The target was 5-carboxymethyl-2-hydroxymuconate isomerase from Acinetobacter.

Target sequence: MPHVIVDYSANLKDFEPKPLLLKINTALVETGYCEALDIKSRAHMDDVFVIGLGAEQQAYVHVKVYLLSGRDQQQKQEIGENVLKVLLSYSTLQQQDFPVQSCVELIEMPKQDYFKHVIKPHF

Starting nanobody (VHH), numbered sequentially along the chain: EVQLVESGGGVVQPGGSLRLSCAASGFTFSSYILYWYRQAAGIERELIASIRTSGRTRYVDSVKGRFTISRDNSENTMYLQMNSLRAEDTGLYYCAAFTAGGPNTPAHLYWGQGTLVTVSS

Predicted complex (target, then binder):
């Protein structure tokens, strides 16, 4: 934990989501609140989407960061700020011919409802 | 007009010290999170230090104990004190300023032009 889900609109030109996921994970580690191997991130391209009333060309990148409960509000704010900065600094998002709405959402999960075990390789 | 202007770069021997400055104008400096990045030849910019509006600092492991970030909100200036410099510290050093904004205020990310630091004998 954290889990990161990135949903993005299919109209982003030349966009490679995997390098963005790595930069998001790096930004989470840089907060000091997340361990690198605990972060699992993935991306989904939305083939069918509408922004607003559909009259103007726009795109989006929506990052959901799932966190265990127990962090204070300052820690959560720092996580959200670091992830948003990644989106603003990502070159292919800066190079689109239309606005890209960059969205970051933090979602707390109760610790008692999260179950994890690492299945280790065996010889 | 927003400006971030780095200064203080130069050539220094291993073990030496430099102090970088980032002078800011065109925005409410005290409301922004400030960063130092560095870029070695052929490598992407890497974050090396940050200082939040609260004054809370963060450093990457490679510079902890050697580099100190600070800010002077009355002078709209951020600093990086670099001690015990090593050859691997050579690169372009950039300042950046970021705000996440609010419900009706957009986020902003501003970059400086960079100042060159060369650590060689």
């Amino acid at each position: 934990m954290p889990h990161v889900i990135v949903d993005y609109s299919a109209n982003l030109k030349d966009f490679e989501p995997k390098p963005l996921l790595l930069k998001i994970n790096t930004a989470l580690v840089e907060t000091g609140y997340c361990e690198a191997l605990d972060i699992k991130s993935r991306a989904h391209m939305d083939d069918v989407f509408v922004i607003g009333l559909g009259a103007e060309q726009q795109a989006y990148v929506h990052v959901k960061v799932y966190l265990l409960s127990g962090r204070d509000q300052q820690q959560k704010q720092e996580i959200g700020e670091n992830v948003l900065k990644v989106l603003l600094s990502y070159s292919t998002l800066q190079q689109q011919d239309f606005p890209v709405q960059s969205c970051v959402e933090l979602i707390e999960m109760p610790k008692q409802d999260y179950f994890k075990h690492v299945i280790k390789p065996h010889f | 007009e927003v400006q971030l202007v780095e200064s203080g770069g130069g050539v220094v021997q291993p073990g030496g010290s430099l102090r970088l400055s980032c002078a800011a104008s065109g925005f409410t400096f005290s409301s922004y999170i400030l960063y130092w990045y560095r870029q070695a030849a052929g490598i992407e910019r890497e974050l090396i230090a940050s200082i939040r509006t609260s004054g809370r600092t963060r450093y990457v492991d490679s510079v902890k104990g050697r580099f100190t970030i600070s800010r002077d909100n009355s002078e709209n200036t951020m600093y990086l004190q670099m001690n015990s410099l090593r050859a691997e510290d050579t690169g372009l050093y950039y300042c950046a300023a970021f705000t996440a904004g609010g419900p009706n205020t957009p986020a902003h990310l501003y970059w400086g032009q960079g100042t060159l630091v060369t650590v060689s004998s």

All structures and effects on binding described here were predicted by a model, not measured in a laboratory.

## Mutant 1: F98M

Phe98, in the binder's CDR3, rested against the target's Glu81, Leu84 and Lys85. With methionine there, computed binding went down sharply. The model found no reliable placement for this mutant, suggesting that a flexible chain could not substitute for the broad ring on this helix.

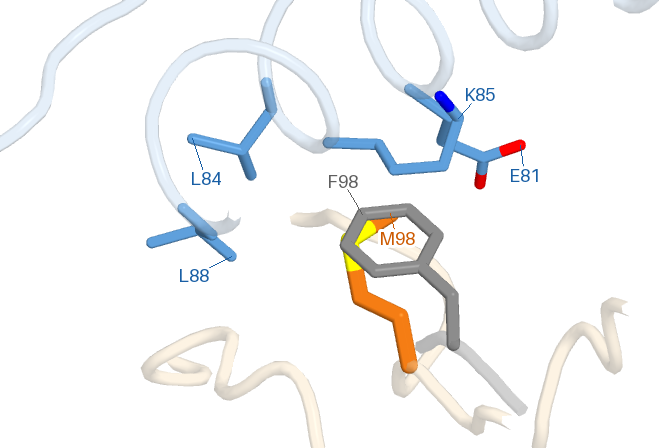
F98M beside target Glu81, Leu84, Lys85 and Leu88, with the old side chain gray, the new one orange and target residues blue. Only one of the repeated predictions is pictured each time, with dashes for its possible hydrogen bonds; the description keeps to bonds found in a majority of the models.

## Mutant 2: T105K

Thr105 in CDR3 made no lasting contact with the target. Lysine left computed binding essentially unchanged, and the parent sequence was kept. The new side chain found no steady partner either, which probably explained why its charge mattered little.

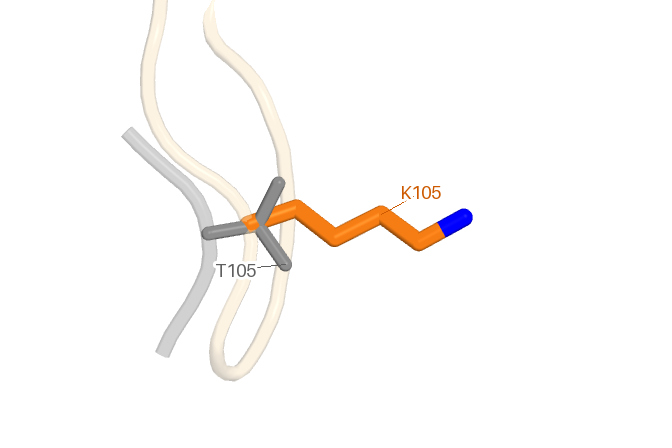
T105K, with no target residue near enough to be drawn.

## Mutant 3: R52K

Arg52 in CDR2 lay against the target's Glu78, formed salt bridges with Glu78 and Glu81, and hydrogen-bonded to Asn82. The lysine mutant was far less likely to bind, by the model, and had no dependable bound structure. Positive charge alone seemed insufficient: arginine's flat guanidinium group can span several partners more readily than lysine's amine.

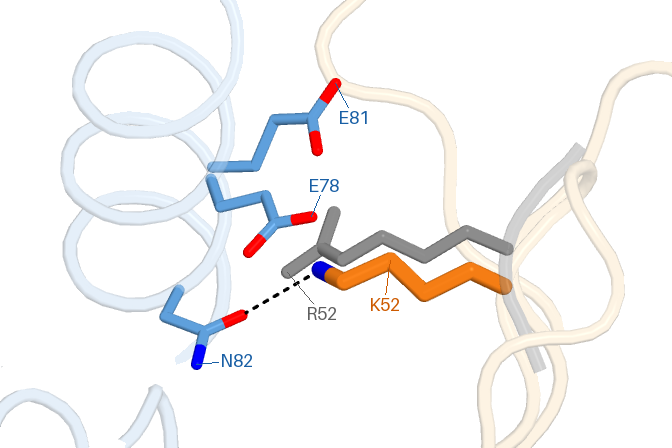
R52K with target Glu78, Glu81 and Asn82.

## Mutant 4: I33N

Ile33 in CDR1 touched the target's Glu81. Its replacement by asparagine was predicted to stabilize the complex and entered the parent sequence. Asn33 hydrogen-bonded to Glu81, while the binder's Arg58 moved a hydrogen bond from the backbone of target Thr31 to that of Glu30. An amide probably suited the neighboring carboxylate better than a hydrocarbon did.

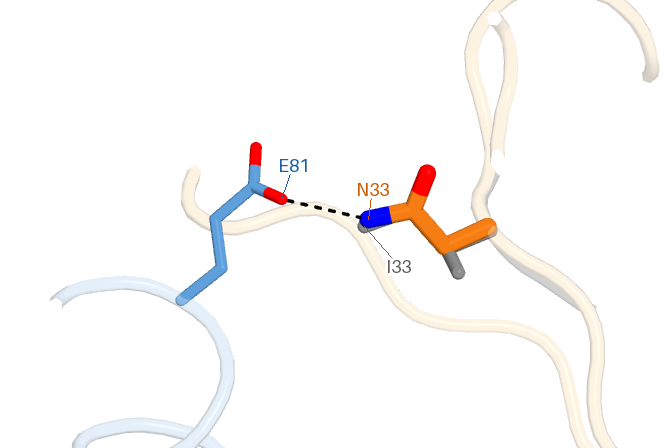
I33N with target Glu81.

## Mutant 5: A107Y

Ala107 in CDR3 only grazed the target's Leu84 and Leu88. The tyrosine mutant was expected to be a much stronger binder and became the parent sequence. Tyr107 lay against target Glu81 and Leu84 and hydrogen-bonded to Glu81, apparently filling space that alanine had left empty.

Elsewhere, the target's Glu30 gained packing from binder Leu47, a hydrogen bond from Ser50 and a salt bridge from Arg52. In exchange, Asn33 and Arg52 lost their bonds to Glu81, and Arg52 also released target Asn82.

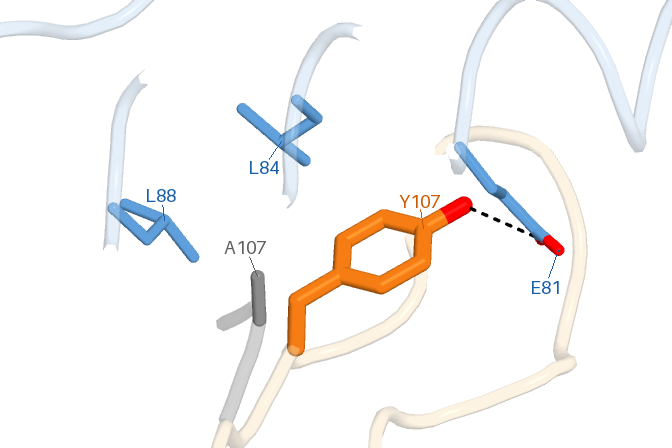
A107Y with target Glu81, Leu84 and Leu88.

## Mutant 6: R56N

Arg56 in CDR2 leaned on the target's Tyr33, hydrogen-bonded to it and to the Thr31 backbone, and formed a salt bridge with Glu78. Asparagine was predicted to destabilize the complex greatly. Asn56 held no steady contact, and binder Ser50 and Arg52 let go of target Glu30. The short, neutral side chain was probably unable to link the target's loop to its Glu78 helix.

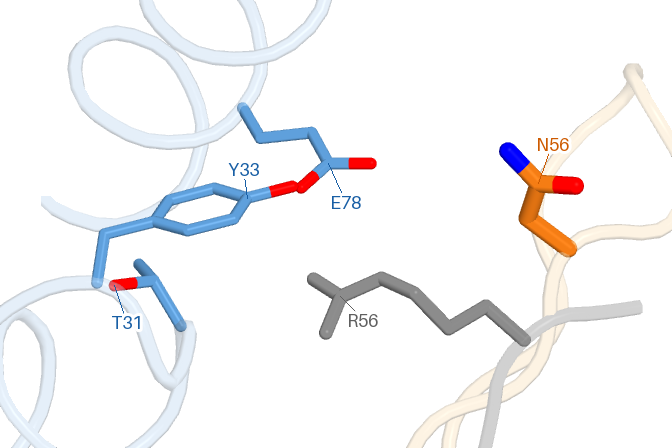
R56N with target Thr31, Tyr33 and Glu78.

## Mutant 7: R58Y

Arg58 in CDR2 hydrogen-bonded to the target's backbone at Val29 and Glu30. Computed binding fell steeply with tyrosine. The ring rested on Glu30 without those bonds, and binder Arg56 lost its packing against target Tyr33, although Arg52 regained its bond to Asn82. Backbone carbonyls near a helix end tend to welcome a positive hydrogen-bond donor, which likely favored arginine.

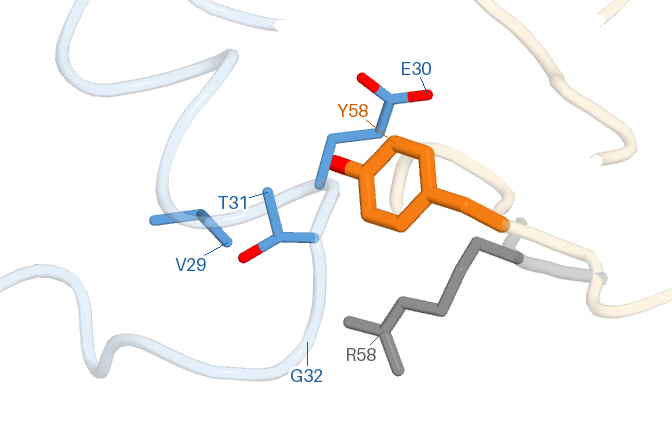
R58Y with target Val29, Glu30, Thr31 and Gly32.

## Mutant 8: Y35T

Tyr35 in CDR1 pressed against the target's Lys85. By the model, threonine made the nanobody much less likely to bind. No trustworthy complex emerged, perhaps because threonine was too short to support lysine's long aliphatic stem as the ring had.

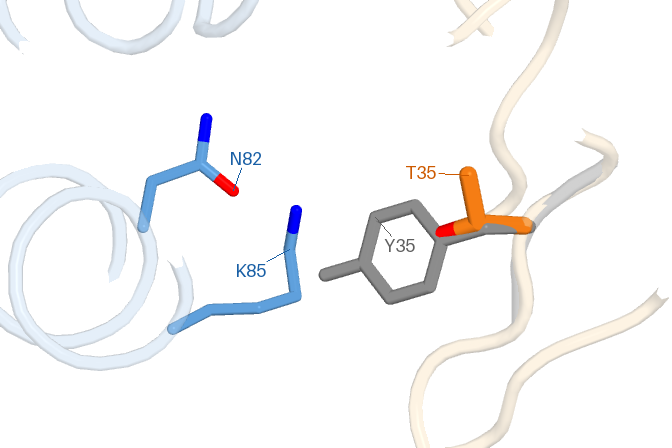
Y35T laid onto the parent's pose, with target Asn82 and Lys85.

## Mutant 9: Y107H

The binder's Tyr107 sat against target Glu81 and Leu84 and hydrogen-bonded to Glu81. Computed binding went up with histidine, and this mutant became the parent sequence. His107 kept the same contacts, and the backbone of binder Ala100 gained a hydrogen bond to target Gln77. The smaller ring may have let CDR3 settle better, though its own contacts did not explain the gain.

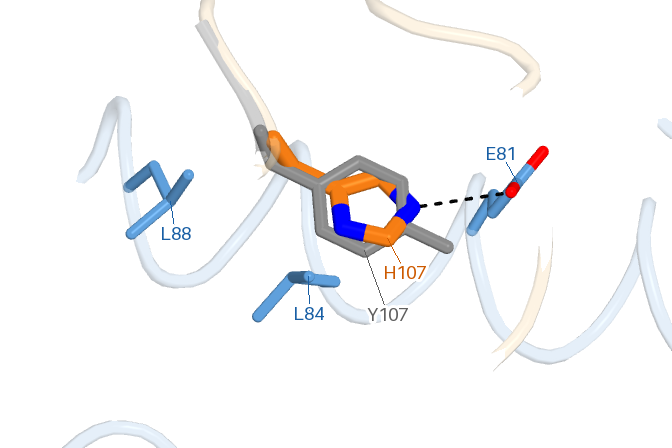
Y107H with target Glu81, Leu84 and Leu88.

## Mutant 10: G102Y

Gly102 in CDR3 hydrogen-bonded through its backbone to the target's Glu81. A far weaker binder was expected with tyrosine. The model could not place this mutant with confidence, possibly because a side chain crowded the loop or changed its shape.

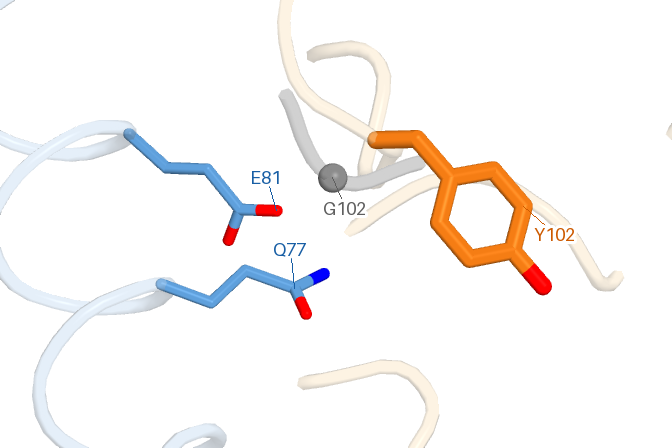
G102Y with target Gln77 and Glu81.

## Mutant 11: G102N

The binder's Gly102, with its backbone bond to target Glu81, was next changed to asparagine. This replacement was predicted to destabilize the complex severely. Asn102 had no lasting contact, binder Ala100 lost target Gln77, and His107 lost Glu81, which bonded instead to binder Asn33 and Arg52. Even a modest side chain appeared to disturb the fit of CDR3.

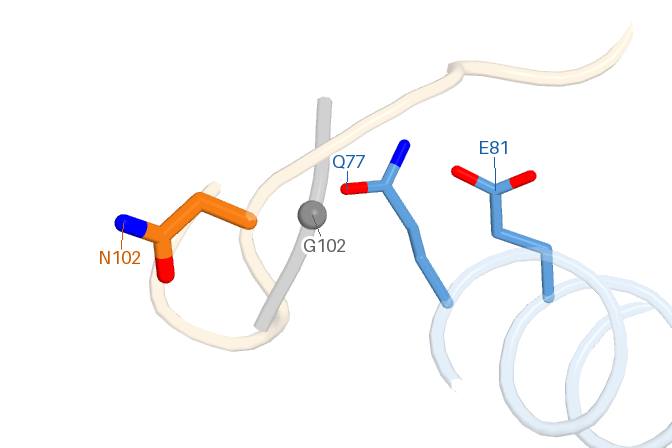
G102N with target Gln77 and Glu81.

## Mutant 12: R56K

The binder's Arg56 connected the target's Thr31 backbone, Tyr33 and Glu78. With lysine, computed binding dropped a long way. Lys56 retained the hydrogen bond to Tyr33 and the salt bridge to Glu78, but neither packed against Tyr33 nor bonded to Thr31. Binder Ser50 and Arg52 again lost target Glu30. Taken with R56N, this suggested that the site needed arginine's flat, multi-donor tip as well as reach and charge.

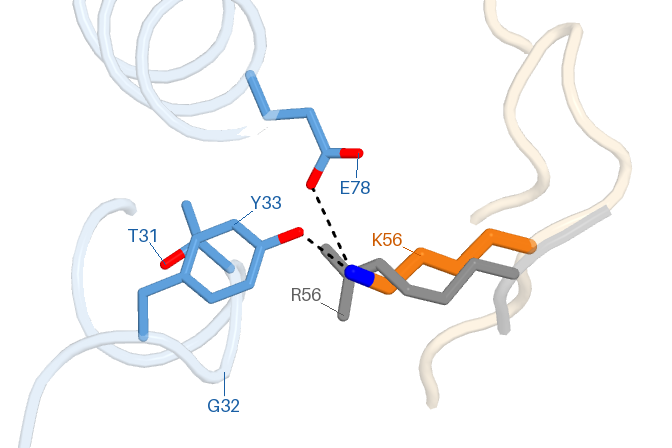
R56K with target Thr31, Gly32, Tyr33 and Glu78.

## Mutant 13: G102T

Threonine took the place of binder Gly102, whose backbone bonded to target Glu81. The model rated this mutant far less likely to bind and gave it no convincing binding arrangement. Threonine's branched side chain restricts the backbone and may have excluded a conformation open to glycine.

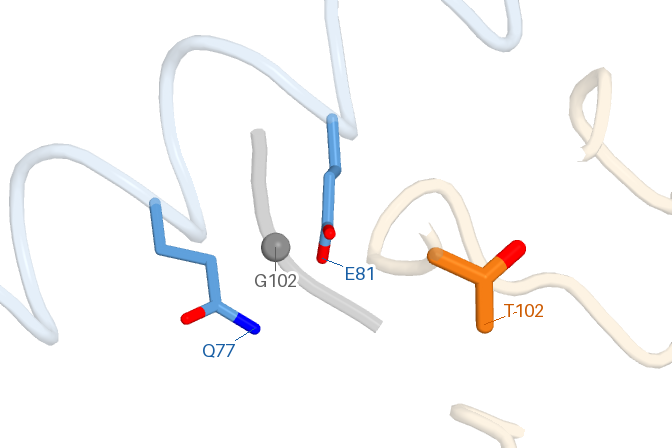
G102T laid onto the parent's pose, with target Gln77 and Glu81.

## Mutant 14: G102K

This replacement put a positive charge at binder position 102, where the glycine backbone met the target's acidic Glu81. The mutant was expected to be a much weaker binder. Lys102 formed no steady contact, and the binder lost bonds to target Gln77 and Glu30, despite new contacts with Glu81 and Leu88. Aromatic, polar, branched and charged residues had all fared alike, pointing to a need for glycine's small size or backbone freedom.

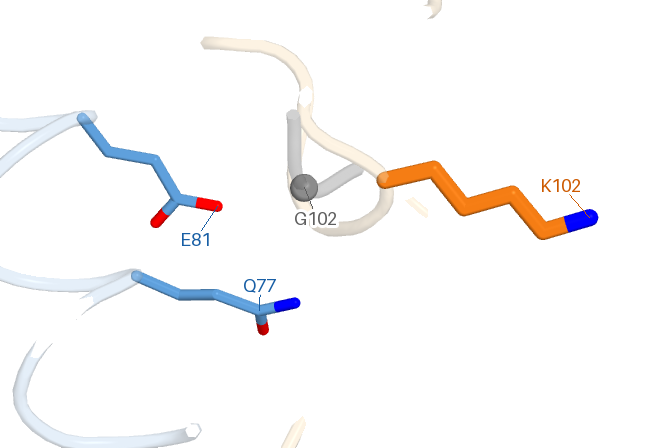
G102K with target Gln77 and Glu81.

## Mutant 15: S50N

Ser50 in CDR2 hydrogen-bonded to the target's Glu30. Computed binding went down with asparagine, so the parent sequence stood. Asn50 only brushed Glu30, and binder Arg56 lost its hydrogen bond to target Tyr33. The larger amide probably could not reproduce the geometry of serine's hydroxyl.

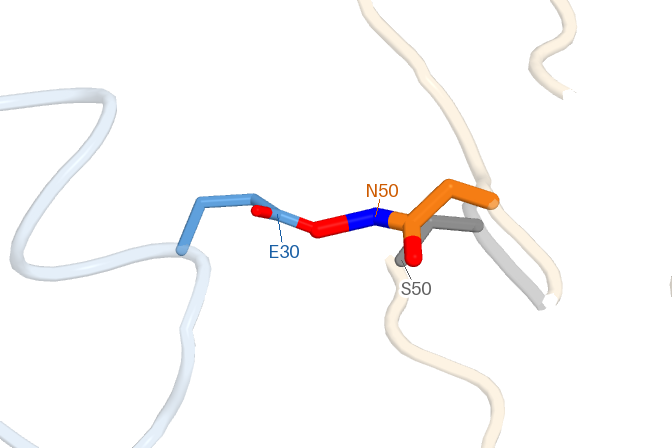
S50N with target Glu30.

## The resulting design

The best design carried I33N+A107H, with histidine reached by way of tyrosine. It was expected to be a far stronger binder than the starting nanobody, and its interface was modelled with confidence.

Final sequence: EVQLVESGGGVVQPGGSLRLSCAASGFTFSSYNLYWYRQAAGIERELIASIRTSGRTRYVDSVKGRFTISRDNSENTMYLQMNSLRAEDTGLYYCAAFTAGGPNTPHHLYWGQGTLVTVSS

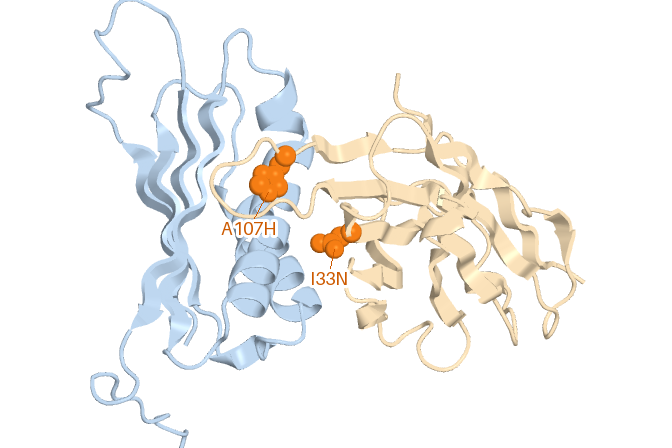
The final complex, with the target pale blue, the binder pale orange and the side chains changed by I33N+A107H as orange spheres.

## What the predictions favored

Along the target helix from Gln77 to Ser89, the predictions favored rings: the binder's Phe98 across Glu81, Leu84, Lys85 and Leu88, and its Tyr35 against Lys85. Binder position 107 did best with a hydrogen-bonding ring facing Glu81 and Leu84, histidine ahead of tyrosine. The backbone of CDR3 residues Ala100 to Gly102 held target Gln77 and Glu81. Asparagine was preferred to isoleucine at binder position 33, although its bond to Glu81 was absent from the final model.

Around the target's Val29 to Tyr33 and Glu78, the predictions favored arginines at binder positions 52, 56 and 58, with a small hydroxyl at 50 for Glu30. The binder's Tyr37, Glu44, Leu47 and Leu109 also made contacts but were never varied.

The replacements to avoid, by the model, were those that removed the ring at binder position 35 or 98, gave position 102 a side chain, enlarged Ser50, or gave up an interface arginine, even for lysine.